The target was elongation factor Ts from the Patescibacteria group: MSALEQIKKLREQTGAGIVEVKKALDEAGGDEEKAIEILRKNGANKALKKADRDASEGIIGTYVHSNQKIGAMVKVLCETDFVAMNEDFQAFATDIAMHITAAQPQCLRPEDVDAELVAKEREIWEEQLKNEGKPAEIMDKIMEGKEAKFRSEIALLSQPFVKDPEKTVEDLLNEAIGKIGEKIEIGEFARFSF

The starting binder was a nanobody of 126 residues: QVQLVESGGGLVQAGDSLRLSCAASGRIYGLYYMGWFRQALGKEREFVAVIDWFGDNTYYTDSVKGRFTISRDNAKNTVYLQMNSLKPEDTAVYYCARGWGFDVETGLAPSGYNYWGQGTQVTVSS

We'll number each chain sequentially, without an antibody scheme. At the site, the target offered a largely nonpolar patch around Met98, Ala102, Ala103 and Val162, along with His65 and Ile70, the polar Gln104 and Gln106, and charged helical residues such as Glu121 and Glu153. Keep in mind that every structure and binding effect here was computed, and none was measured.

## Mutant 1: Tyr29→Leu

Let's begin in the binder's CDR1, where Tyr29 lay against the target's Gln104, Gln106 and Ile154. Following Tyr29→Leu, the complex showed impaired predicted binding relative to the start. Leucine kept both glutamine contacts but lost Ile154, probably for lack of reach.

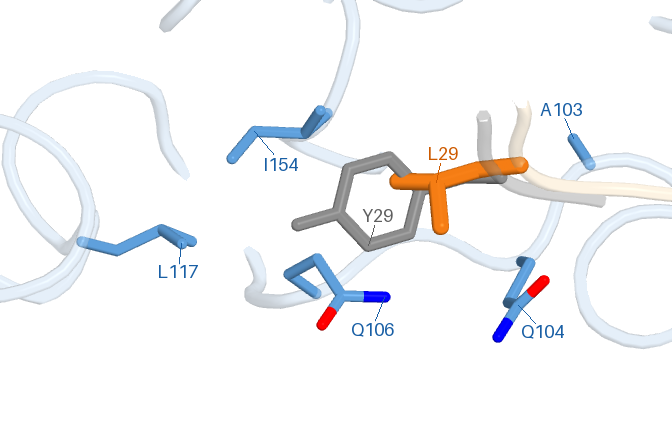
Tyr29→Leu is shown with the old side chain gray, the new one orange, and target residues, including Gln104, Gln106 and Ile154, blue. Dashes in these pictures mark polar contacts in a single prediction; a bond that most other predictions lack is treated as absent in the text.

## Mutant 2: Tyr29→Trp and Phe102→Gly

Here Tyr29→Trp came with Phe102→Gly in CDR3, where the phenylalanine had touched the target's Tyr63, His65, Met98, Thr101 and Ala102. Predicted binding with this pair worsened sharply, and no reliable pose emerged. Extra bulk at 29, lost packing at 102, or both could have been responsible.

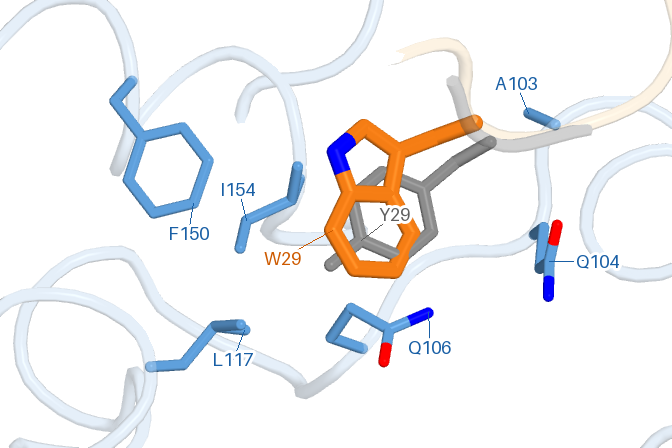
Tyr29→Trp is shown with the target's Gln104, Gln106, Phe150 and Ile154.

## Mutant 3: Tyr29→Arg

Tyr29→Arg put a flexible, charged chain in place of the ring beside the target's Ile154. With it, the binder's engagement was predicted to be severely impaired. Its placement was uncertain, but a charge may have suited that partly nonpolar surface poorly.

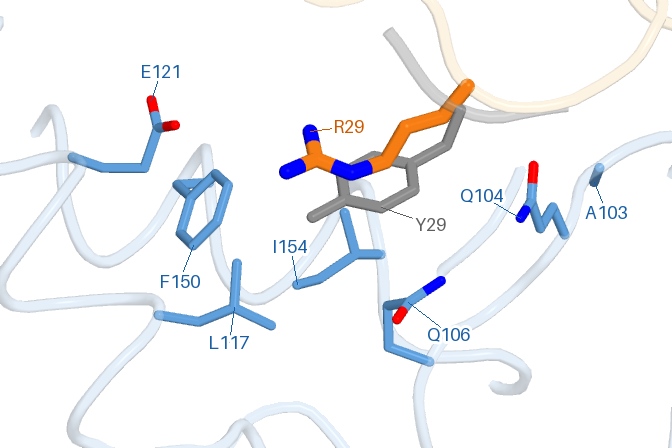
Tyr29→Arg appears with the target's Gln104, Gln106, Glu121 and Ile154.

## Mutant 4: Leu31→Ile and Gly101→Leu

The binder's Leu31 rested on the target's Ile70 and shared a backbone hydrogen bond with Ala102, while binder Gly101 only grazed target Ala102 and Val162. The computed result for Leu31→Ile with Gly101→Leu was weaker binding.

Ile31 kept the old contacts and added packing on Ala102, and Leu101 merely brushed Val162. Elsewhere, binder Gln1 lost its hydrogen bond to target Lys146, and binder Thr106 left target Pro165. The nanobody may have shifted, though we can't say which mutation moved it.

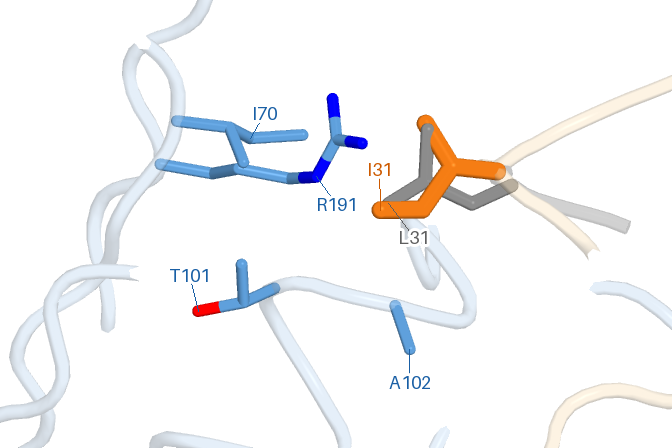
Leu31→Ile is shown with the target's Ile70, Thr101 and Ala102.

## Mutant 5: Leu31→Arg

Leu31→Arg replaced that same leucine beside the target's Ile70 and Ala102. Introduced into the binder, it compromised the predicted affinity, so the starting design remained the running best. There was no dependable pose to inspect, but a charge near Ile70 was plausibly unwelcome.

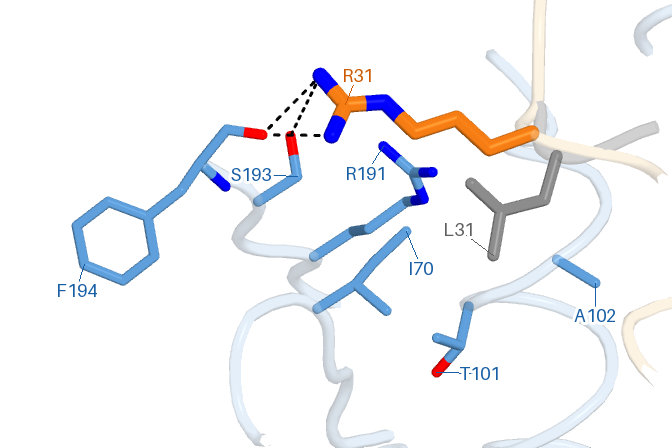
Leu31→Arg appears with the target's Ile70, Ala102 and Arg191.

## Mutant 6: Phe54→Met and Phe102→Val

Now two binder rings changed together. Phe54→Met replaced the one in CDR2 that touched the target's His65, and Phe102→Val replaced the one spanning Tyr63, His65, Met98, Thr101 and Ala102. Following these mutations, the complex showed greatly improved predicted binding, and both were carried forward in the new running best.

Met54 touched the target's His65 and Ile70. Val102 sat against target Met98 and Val162, forming a backbone-to-backbone hydrogen bond with the latter. Notice how the neighbours responded: binder Tyr32 gained target Ala103 and Val162, and binder Trp53 gained His65. In exchange, the binder's Tyr29, Leu31 and Trp100 lost their packing on Gln104, Ile70 and Ala103, respectively. A smaller residue at 102 may have let the backbones approach, although this mutant alone couldn't divide the credit.

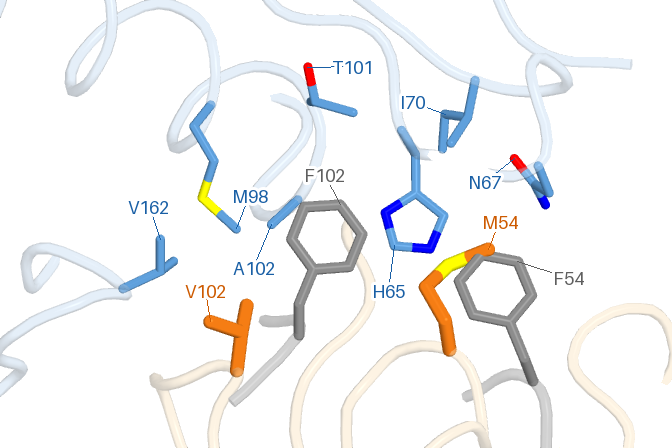
Phe54→Met and Phe102→Val are shown with the target's His65, Ile70, Met98 and Val162.

## Mutant 7: Val102→Phe

Val102→Phe restored the ring where valine had met the target's Met98 and Val162, leaving binder Met54 in place. Modelled binding worsened greatly against the running best.

Phenylalanine touched target Met98, Ala102 and Val162, but the backbone hydrogen bond was gone. Binder Trp53 also lost Met98, though binder Gln1 gained a hydrogen bond to target Glu121. So valine itself mattered in this background, probably because its compact shape allowed the backbones to pair.

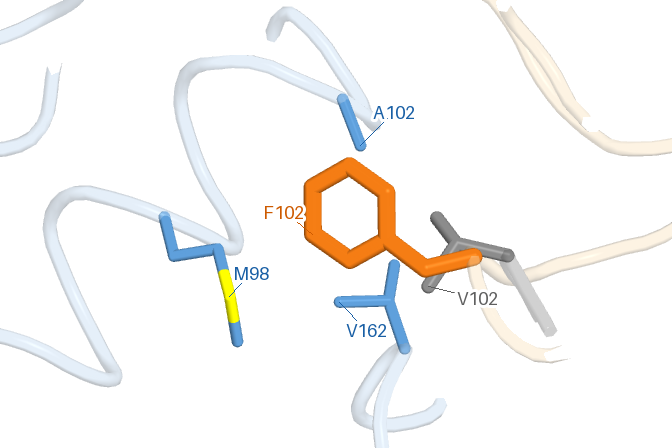
Val102→Phe appears with the target's Met98, Ala102 and Val162.

## Mutant 8: Trp53→Leu

In the running best, Trp53 of CDR2 covered the target's His65, Met98, Thr101 and Ala102. When the binder took on Trp53→Leu, its expected engagement was badly impaired. No trustworthy pose resulted, and leucine was presumably too small to span the same surface.

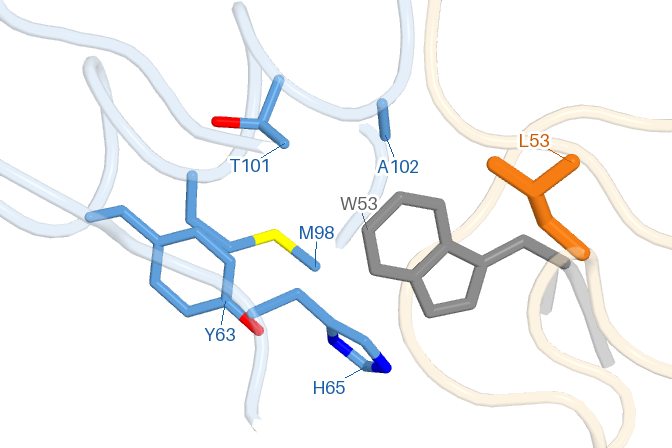
Trp53→Leu is laid onto the earlier design's pose, with the target's His65, Met98, Thr101 and Ala102.

## Mutant 9: Tyr32→Asp

Back in CDR1, Tyr32 leaned on the target's Ala103 and Val162. For Tyr32→Asp, the computation gave far weaker binding. The complex couldn't be placed with confidence, but a short carboxylate, costly to strip of water, was likely a poor partner for those nonpolar residues.

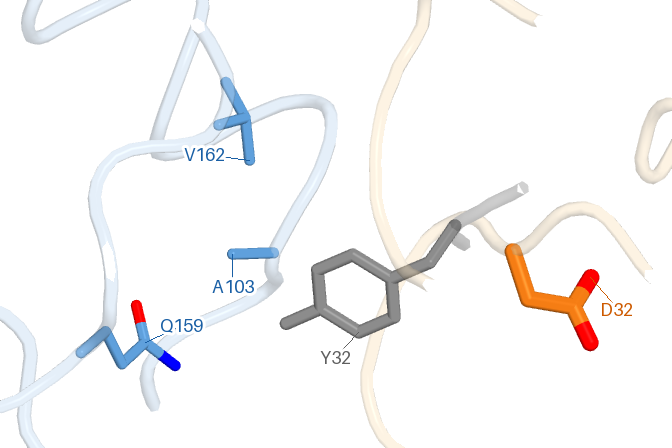
Tyr32→Asp is shown with the target's Ala103, Gln159 and Val162.

## Mutant 10: Gly30→Arg

The binder's Gly30 used its backbone to hydrogen-bond with the target's Gln104. Introducing Gly30→Arg gave a heavily compromised predicted affinity, with no settled pose. Perhaps the loop had no room for a long side chain, or needed a backbone shape that glycine adopts easily.

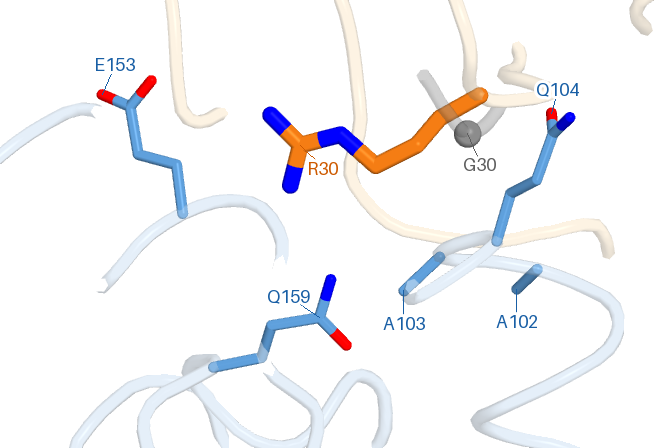
Gly30→Arg appears with the target's Ala103, Gln104 and Glu153.

## Mutant 11: Met54→His

The binder's Met54 lay along the target's His65 and Ile70. Following Met54→His, the modelled complex showed much poorer binding. Its contacts were uncertain, but a rigid, polar ring may have fitted less well than methionine's pliable, nonpolar chain.

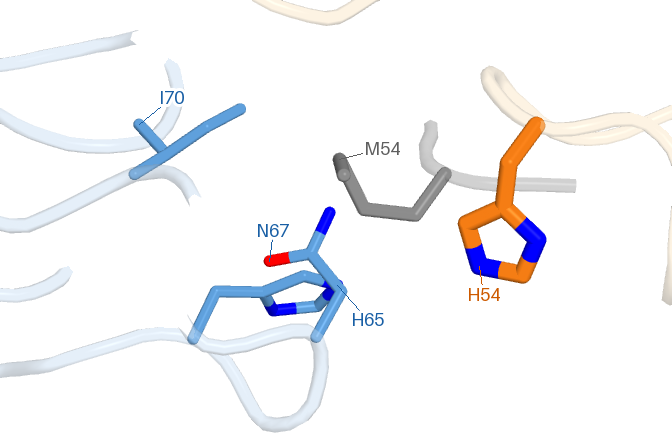
Met54→His is shown with the target's His65, Asn67 and Ile70.

## Mutant 12: Tyr29→Phe

Tyr29→Phe removed only the hydroxyl from a binder ring that now touched the target's Gln106 and Ile154. Predicted binding improved, and this mutant became the running best.

Phe29 kept both contacts and regained target Gln104. The ring probably supplied the reach that leucine had lacked, while settling more snugly without the hydroxyl.

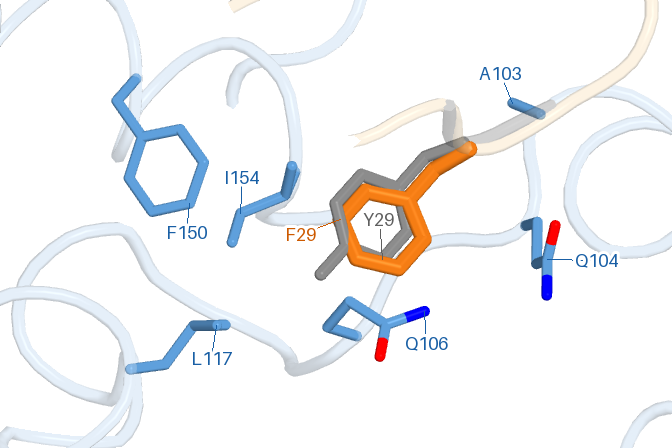
Tyr29→Phe appears with the target's Gln104, Gln106 and Ile154.

## Mutant 13: Trp53→Lys

Trp53→Lys replaced the broad ring lying over the target's His65, Met98, Thr101 and Ala102. With this mutation, the binder's engagement was predicted to be greatly impaired, and its position was unresolved. Like leucine, lysine probably couldn't stand in for that flat packing surface.

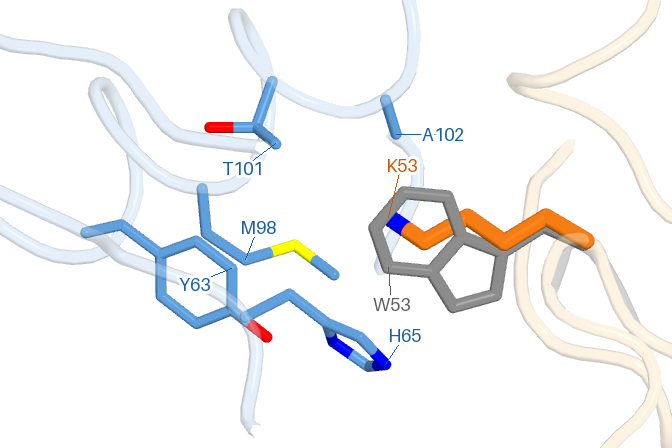
Trp53→Lys is laid onto the earlier design's pose, with the target's His65, Met98, Thr101 and Ala102.

## Mutant 14: Leu31→Arg and Asp56→Tyr

The binder's Leu31 still held its backbone hydrogen bond to target Ala102, while Asp56 in CDR2 scarcely reached target His65. Computed binding for Leu31→Arg with Asp56→Tyr was far weaker, with no credible pose. Arginine at 31 had already hurt the starting design, making it a suspect, but the tyrosine's share remained unknown.

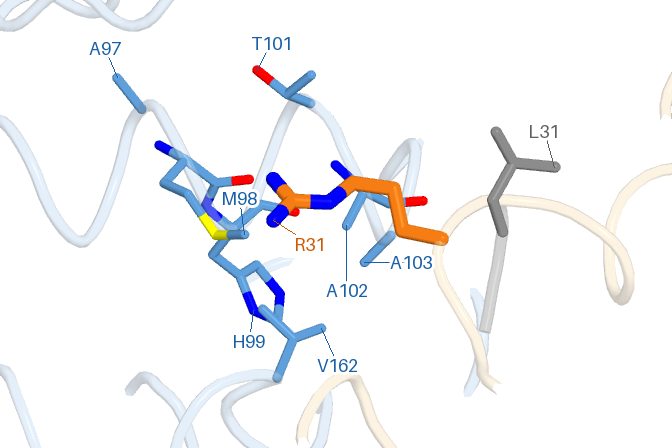
Leu31→Arg is laid onto the earlier design's pose, with the target's Met98, Thr101, Ala102 and Ala103.

## Mutant 15: Arg27→Pro

In CDR1, Arg27 lay against the target's Leu117, Glu121 and Phe150 and formed a salt bridge with Glu121. Introduced into the binder, Arg27→Pro severely compromised the expected affinity. The new contacts couldn't be established, but proline would have given up the charge pairing and may also have distorted the loop.

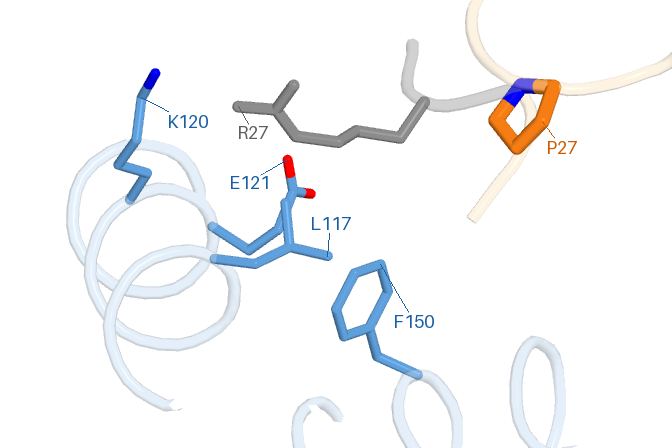
Arg27→Pro is laid onto the earlier design's pose, with the target's Leu117, Glu121 and Phe150.

## What the predictions favored

The overall best was mutant 12, which carried Tyr29→Phe, Phe54→Met and Phe102→Val. Its interface was modelled with confidence, and it was predicted to bind far better than the start.

Its sequence was: QVQLVESGGGLVQAGDSLRLSCAASGRIFGLYYMGWFRQALGKEREFVAVIDWMGDNTYYTDSVKGRFTISRDNAKNTVYLQMNSLKPEDTAVYYCARGWGVDVETGLAPSGYNYWGQGTQVTVSS

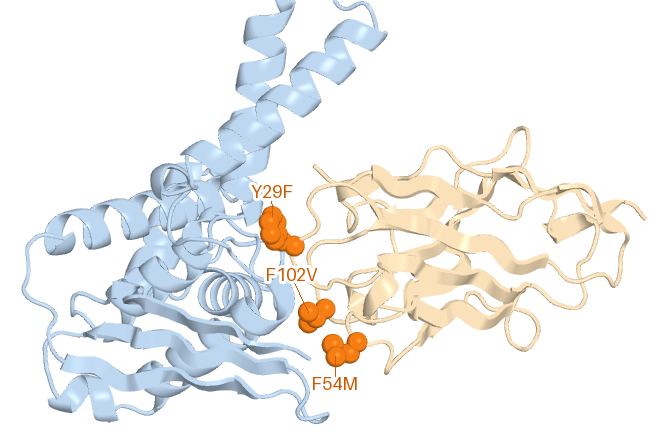
The whole final complex is shown with the target pale blue, the binder pale orange, and the side chains changed by Tyr29→Phe, Phe54→Met and Phe102→Val as orange spheres.

So what did this target want? At binder position 102, the predictions favored a compact valine, with its backbone bonded to the target's Val162. Around it they favored aromatic binder residues: Trp53 over target His65 and Met98, Tyr32 on target Ala103 and Val162, and Phe29 reaching from the target's glutamines to Ile154. At binder position 54, flexible methionine did better than histidine, though it was never compared with phenylalanine in isolation.

Polar contacts completed the picture. The predictions favored keeping binder Arg27 for its salt bridge to target Glu121, and binder Gly30 and Leu31, whose backbones bonded to target Gln104 and Ala102. The binder's Gln1, Trp100 and Tyr115 also made contacts but were never varied.

For your own designs, the predictions argued against putting charge at binder positions 29 through 32 or 53, shrinking the rings at 29, 32 and 53 to nonaromatic chains, placing proline at 27, or returning a bulky ring to 102.